Substitutions in a nanobody designed against a Streptomyces VOC family protein

The target is a VOC family protein from Streptomyces, possibly a single domain of it.

Target sequence: MSILKTYARLYADSVEQALPLLQQLTGSAEPDLRFTDGEVELVGIGDFLLFAGPPEERAKHMHASATVVVADLDDLTETLIAGGAVITEAATPAPTGRYLYARHVGGPEVEYVEWTPDLVQRIISQ

Starting nanobody, numbered sequentially along the chain: EVQLVESGGGLVQPGGSLRLSCAASGVTFDIFFMGWFRQAPGKGREFVATHSSYGGDVRTNYADSVKGRFTISRDNAGNSVYLQMNSLRAEDTAVYYCLFVELLSGSRFYFTDYWGQGTQVTVSS

Folding the sequences together gives this model.
Amino acid sequence: MSILKTYARLYADSVEQALPLLQQLTGSAEPDLRFTDGEVELVGIGDFLLFAGPPEERAKHMHASATVVVADLDDLTETLIAGGAVITEAATPAPTGRYLYARHVGGPEVEYVEWTPDLVQRIISQ
Amino acid sequence: EVQLVESGGGLVQPGGSLRLSCAASGVTFDIFFMGWFRQAPGKGREFVATHSSYGGDVRTNYADSVKGRFTISRDNAGNSVYLQMNSLRAEDTAVYYCLFVELLSGSRFYFTDYWGQGTQVTVSS
């Protein structure tokens, strides 16, 4: 279990409105991750994960407080359960690797992601 | 624009078989991730089977509930995906959706997803 990166989740109407300031704040000219989930566009830049799209669609992502990239999702799951967390969405394959959601003691929900080796190399180990 | 055409759903008895097909047209770049998801009434959409070929690394995954009964496959051109469903059970009743993910930039890992409109599979005695 090794945390590789933690994203602060941000929500906006559009990438065009939100991205310029994030580029300035992070010093990054381009996102290092950008993709769609239906009508919502996800953009990874620095330690921000921007969710942009129609209010009702992006609201489906707002239950989680953070997105945490880990080296080994199975090891993380053991630690979460031993610590009293509940897996609310089981590990699921995705283009970036696989993800799950867990609710921590006290109520906060977090998305945990294990990236593919290629993505780890490109974003973490670069 | 990518468009998806799903087919192969229908009504079948328990223990029967169906083969779902999904074909993509209008693809400009590589499709590197594809799969089948399903949604039963009153439930969320759940993964059934996925096929990934990013970076030449080919992987298939199956939900535990379908392992050994369902097989995902891809044609040689890579623009069609199939789900062979054997030994069907009542709990397999759902709307099945295909998913295609097109890689827009390999250098920046930019991609976009496309979902089919769904095909109904009903398993009833």

All structures and binding outcomes described here come from computation, and none has been measured.

The first candidate, R59→Y in the binder's CDR2, is computed to be strongly unfavorable. R59 has no stable contact with the target, yet with tyrosine there the complex cannot be modelled reliably. The contacts do not explain this, and the starting sequence remains the working design.

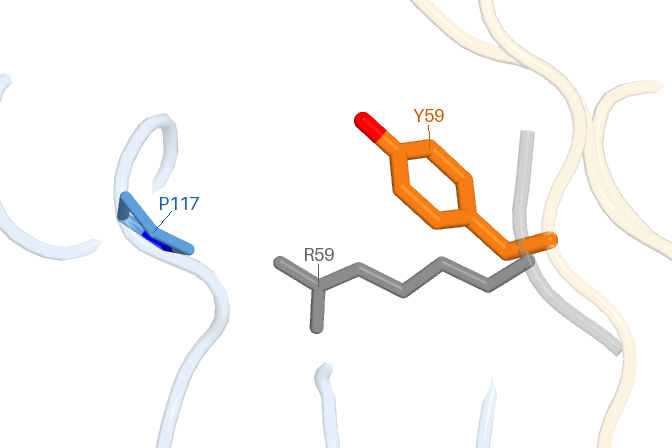
R59→Y is overlaid on the earlier pose near target P117, with the old side chain gray, the new one orange and target residues blue, as in all close-ups. In every panel, a dashed line is a polar contact in that particular model; the text goes by what most predictions agree on, which may be fewer bonds.

Combining T50→E in CDR2 with D113→E in CDR3 gives a large predicted loss and no dependable pose. In the working design, T50 rests against target P93, while D113 hydrogen bonds to target T36 and the G38 backbone and lies near the like-charged D37. A charge beside proline and a longer acid beside aspartate could each be costly, but their effects cannot be separated.

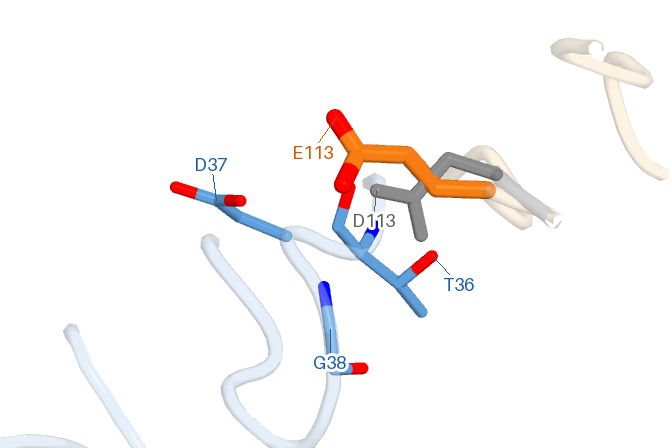
D113→E is overlaid on the earlier pose beside target T36, D37 and G38.

G106→E in CDR3 is predicted to be neutral. The glycine only grazes target R122, whereas the glutamate hydrogen bonds to it through the backbone, and binder R108 gains a salt bridge with target E30. The new acidic side chain itself forms no salt bridge with R122, which may be why it adds nothing. The substitution is not retained.

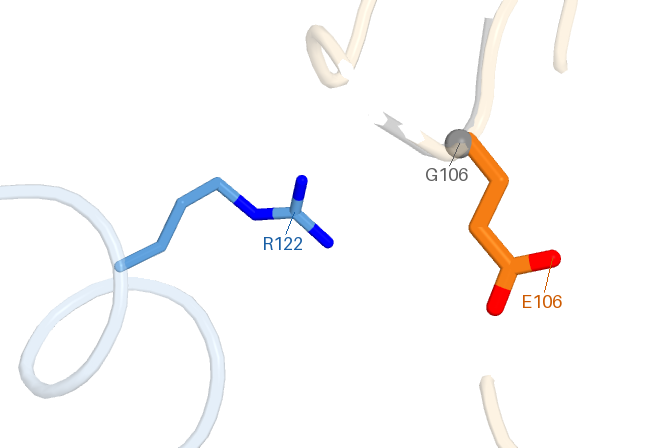
G106→E is shown with target R122.

The pair S53→D in CDR2 and Y110→E in CDR3 is expected to help. Position 53 has no persistent target contact with either residue. Y110 lies against target P31, L33 and R34 and hydrogen bonds to the P31 backbone, while E110 keeps only a light touch on R34. Binder G106 gains a backbone hydrogen bond to target R122. An acid may suit the surroundings of the positive R34, but no salt bridge appears there and neither substitution is tested alone. Both enter the working design.

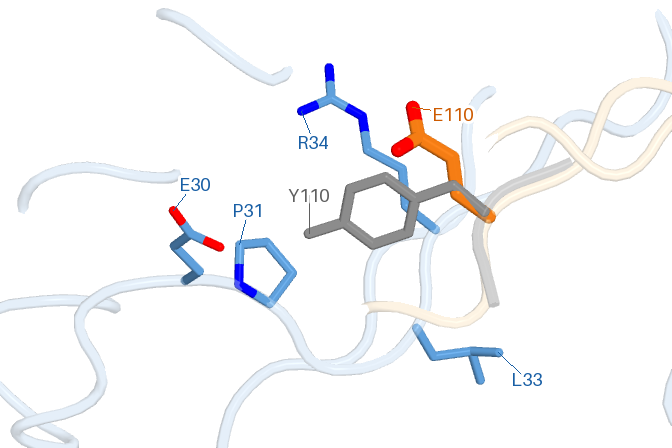
Y110→E is shown with target E30, P31, L33 and R34.

G106→P with R108→L, both in CDR3, is inferior by the score and is dropped. Proline preserves the backbone hydrogen bond to target R122, and binder T112 gains a hydrogen bond to target T36. However, R108 forms a salt bridge with target E30 in the working design, and leucine gives this up for marginal contact with R122. The lost charge pair is a plausible cause, although proline may also constrain the loop.

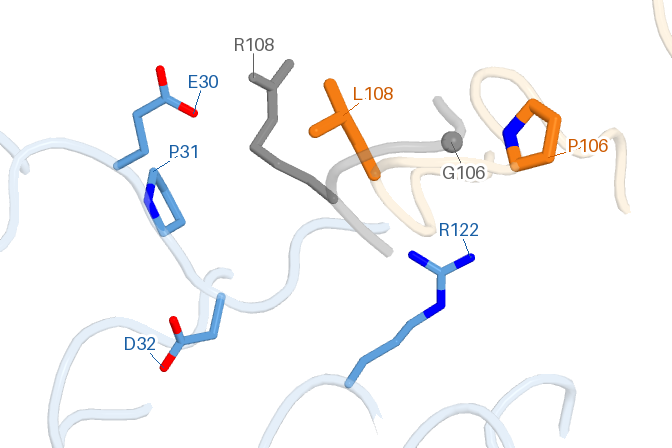
R108→L and G106→P are shown with target E30, P31, D32 and R122.

A large predicted loss follows from F33→I in CDR1 together with R108→D, and no credible complex is obtained. Binder F33 covers target P93, A94 and P95, a nonpolar stretch well suited to a flat aromatic ring. Aspartate at 108 would turn the attraction to target E30 into repulsion. Either substitution could account for the result.

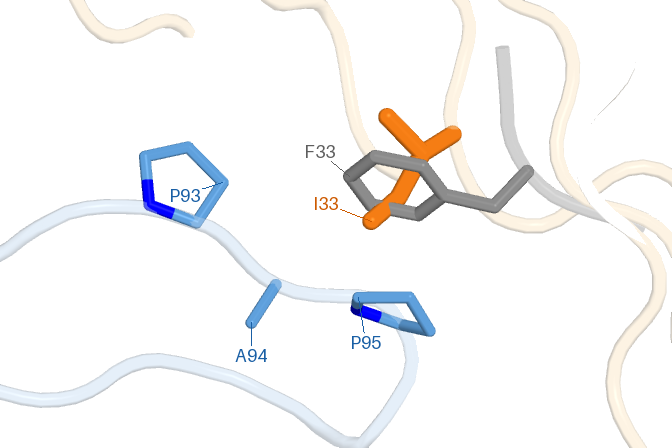
F33→I is shown with target P93, A94 and P95.

Y54→F in CDR2 is expected to hurt. The tyrosine brushes target T116, whereas the phenylalanine brushes D118, and binder F109 loses its packing against target L33. Only the hydroxyl is removed, which suggests that a polar tip is useful here, although such light contacts explain little. Y54 stays.

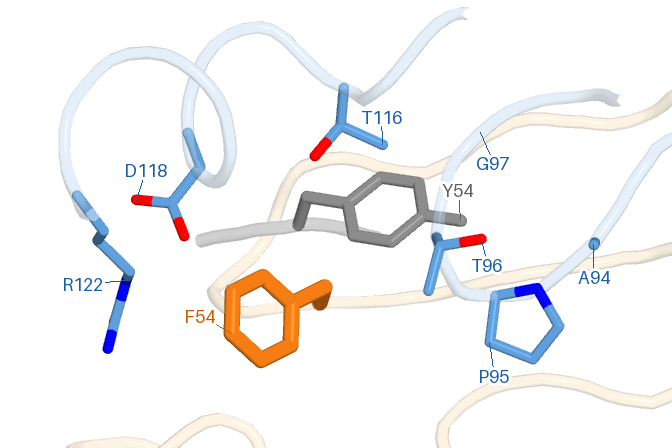
Y54→F is shown with target A94 to G97, T116, D118 and R122.

The candidate carrying Y54→A and, in CDR3, S107→H is computed to be strongly unfavorable. Alanine loses even the slight contact with target T116, and histidine, like serine, only skims target R122. Removing the tyrosine may contribute, given the preceding candidate, but the contacts change too little to explain a loss of this size.

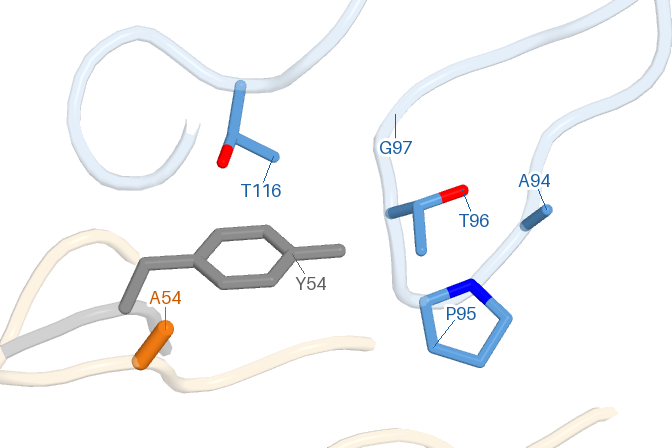
Y54→A is shown with target A94 to G97 and T116.

F32→Y in CDR1 with E110→Q is predicted to be highly deleterious, leaving the binder without a reliable placement. Binder F32 packs against target P95, and E110 sits at the edge of target R34. Both substitutions are conservative in shape, but one adds a hydroxyl at a nonpolar contact and the other removes a charge near an arginine. Their shares in the loss are unknown.

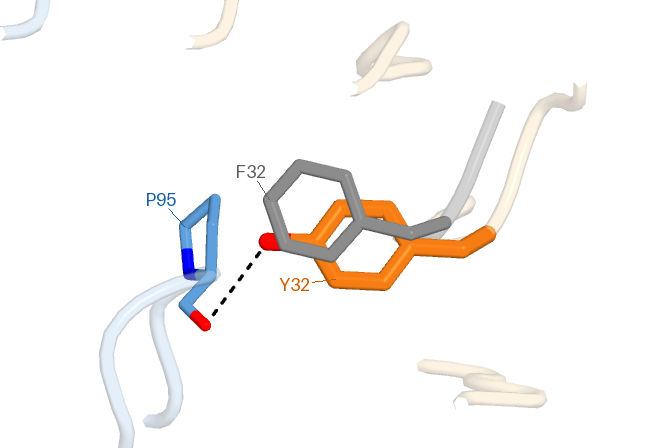
F32→Y is shown with target P95.

On its own, F33→M produces a large predicted loss, again with no trustworthy pose. Methionine is hydrophobic and similar in size to phenylalanine, but it is flexible and has no flat face. The contact with target P93, A94 and P95 therefore appears to need the ring's shape as well as its nonpolar character.

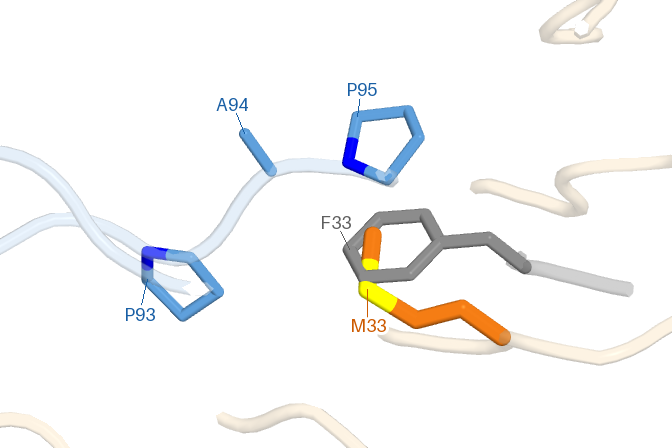
F33→M is shown with target P93, A94 and P95.

D113→A leaves the score essentially unchanged. Alanine removes the like-charge pairing with target D37 and the side-chain hydrogen bond to T36, but it bonds to T36 backbone to backbone and touches F35 and D37. Elsewhere, binder W115 gains a hydrogen bond to target D37, F109 packs against target R122 and F111 against target L33, while G106 loses its bond to R122. These changes seem to cancel, and the working design keeps D113.

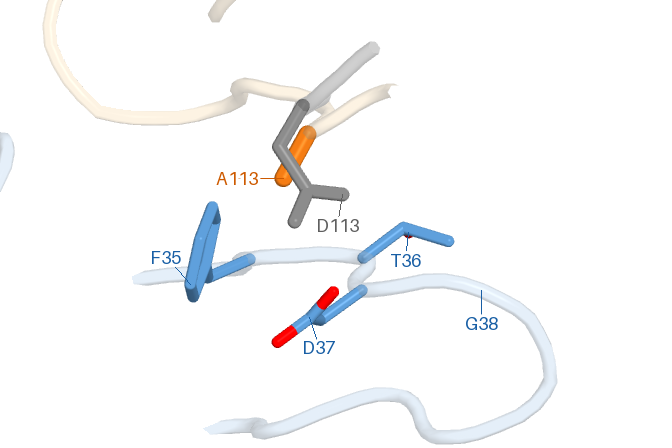
D113→A is shown with target F35, T36, D37 and G38.

At the same position, D113→L yields a predicted gain. As with alanine, the acid beside target D37 is gone, the backbone pairs with T36, binder W115 bonds to D37 and G106 releases R122. Leucine also reaches target P95 while packing against D37. Because alanine is neutral, this added nonpolar reach is a likelier source of the gain than charge removal alone. L113 is carried forward.

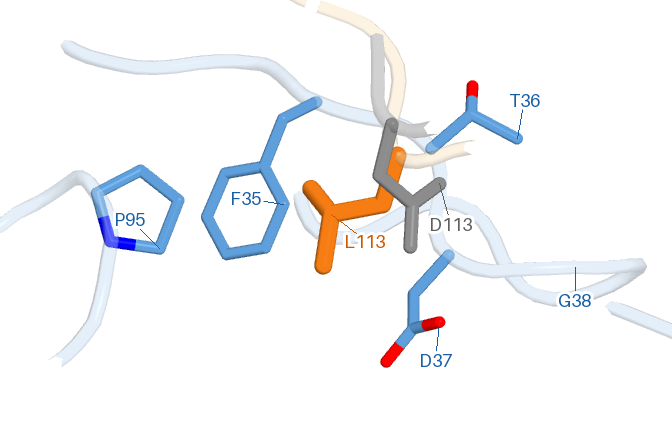
D113→L is shown with target F35 to G38 and P95.

F33→L combined with Y54→F is far inferior by the score, and the complex has no well-defined pose. In the updated working design, Y54 hydrogen bonds to the backbone of target P95 and rests on T116. Phenylalanine cannot make that bond, and leucine removes the ring that covers target P93 to P95. Each position has already proved sensitive alone, so both may contribute.

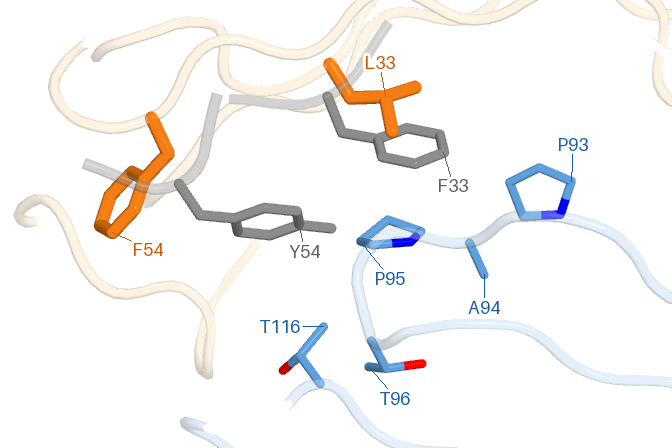
Y54→F and F33→L are shown with target P93 to T96 and T116.

Y54→W is expected to hurt substantially. Tryptophan makes only glancing contact with target P95 and D118, in place of the tyrosine's hydrogen bond to P95 and packing on T116. Binder L113 also loses contact with P95. Together with Y54→F, this suggests that aromatic character is insufficient and that the site prefers tyrosine's size and hydroxyl.

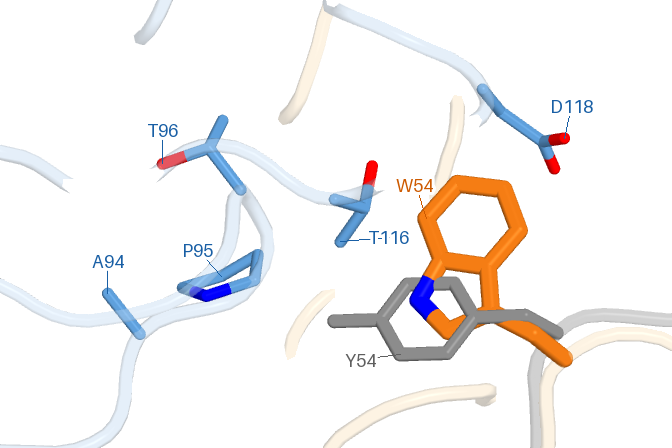
Y54→W is shown with target A94, P95, T96, T116 and D118.

For F111→K in CDR3, the predicted loss is large and no convincing pose remains. Binder F111 nestles against target F35, P95 and T96, while its backbone hydrogen bonds to the backbone of R34 and T36. It thus links the target's strand to its proline-containing loop. Lysine probably fills this space poorly and brings a charge into largely nonpolar surroundings.

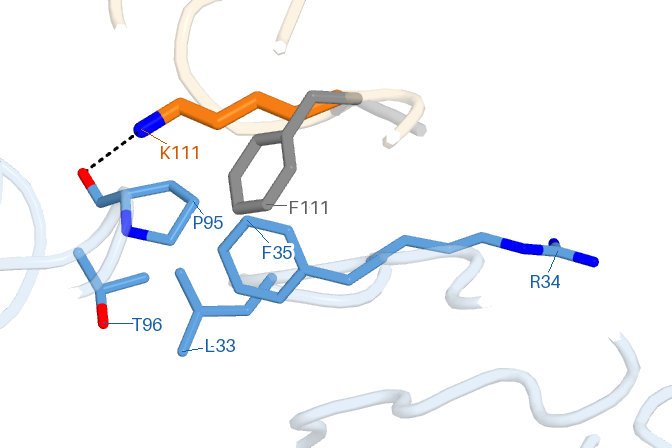
F111→K is shown with target L33, R34, F35, P95 and T96.

F33→P is likewise computed to be strongly unfavorable, with the binder's position left unresolved. Proline is too short to replace the aromatic cover over target P93, A94 and P95, and it may also distort the CDR1 backbone. The working design keeps F33.

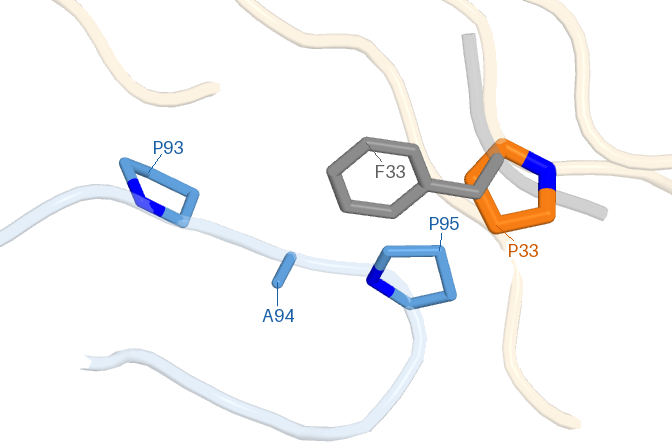
F33→P is overlaid on the earlier pose beside target P93, A94 and P95.

S52→Y in CDR2 with V101→A in CDR3 is predicted to be beneficial. S52 makes no lasting contact, whereas Y52 packs against target P95 and T116, and A101 still touches P95 as valine does. Binder Y54 shifts its hydrogen bond from target P95 to R122, G106 regains its bond to R122, and framework F37 meets target T92. Binder F109 and F111 lose their backbone bonds to target R34. The new aromatic packing plausibly outweighs these losses, perhaps with alanine making room, but neither substitution is isolated. Both are retained.

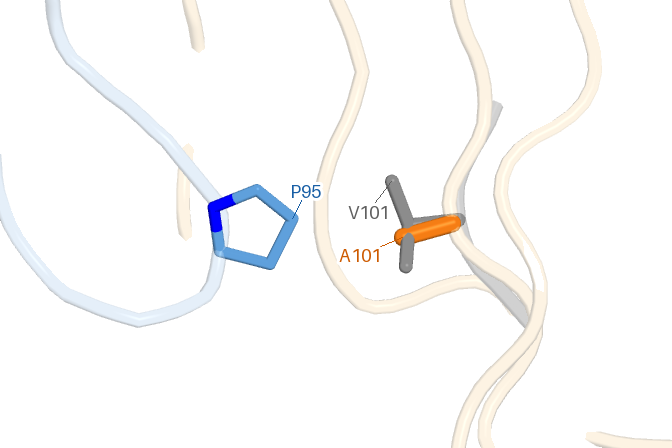
V101→A is shown with target P95.

F33→I with Y52→W gives a large predicted loss. Isoleucine keeps target P95 but loses P93 and A94, and tryptophan keeps P95 but loses T116. Binder T50 leaves target P93, A101 leaves P95, and Y54 no longer bonds to R122. Binder R108 gains hydrogen bonds to target T116 and the P95 backbone, plus a salt bridge with D118. These polar contacts apparently cannot make up for the lost packing, and the candidate is dropped.

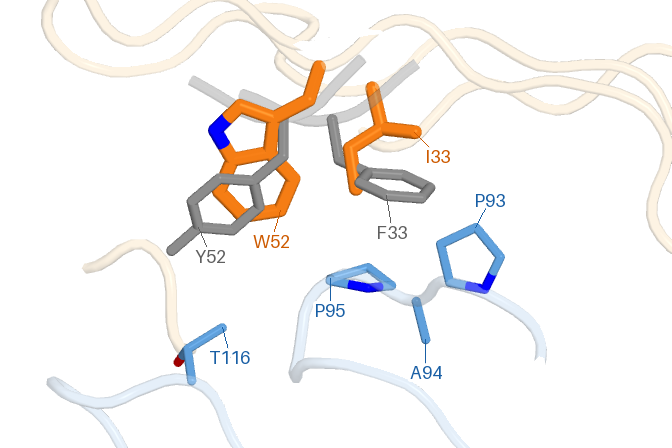
F33→I and Y52→W are shown with target P93, A94, P95 and T116.

The best design carries S52→Y, S53→D, V101→A, Y110→E and D113→L. It is computed to be far superior to the starting nanobody, and its interface is modelled with confidence.

Final sequence: EVQLVESGGGLVQPGGSLRLSCAASGVTFDIFFMGWFRQAPGKGREFVATHYDYGGDVRTNYADSVKGRFTISRDNAGNSVYLQMNSLRAEDTAVYYCLFAELLSGSRFEFTLYWGQGTQVTVSS

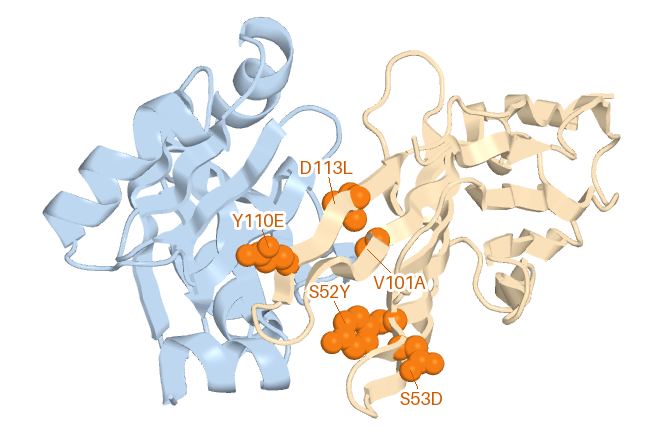
The final complex is shown with the target pale blue, the binder pale orange and the side chains that differ from the start as orange spheres.

The predictions favor a binder that encloses target T92 to P95 with aromatic and other nonpolar side chains. Binder F32, F33, Y52, A101, F111 and L113 surround target P95, while F33, F37, F47, T50 and N61 cover T92 and P93 between them. Phenylalanine is the preferred residue at binder position 33, where every candidate carrying a replacement fares far worse, and it is strongly preferred to lysine at 111.

Along the target strand at R34 to D37, the models favor backbone pairing of binder F111 and L113 with T36, and a nonpolar residue at 113 long enough to reach P95. Binder W115 hydrogen bonds to target D37, and E110 lies against R34. On the target's T116 to R122 side, tyrosine is favored at binder position 54, with F109 packing against L119 and R122 and the backbone of G106 and S107 bonding to R122. The evidence for Y52, D53, A101 and E110 comes only from paired substitutions.

The predictions argue against removing the rings at 33 and 111, exchanging Y54 for another aromatic residue, and placing tyrosine at 59. More tentatively, they disfavor replacing R108 or putting acids beside target P93, E30 or D37. New hydrogen bonds and salt bridges are not expected to help when they come at the cost of packing around target P93 and P95.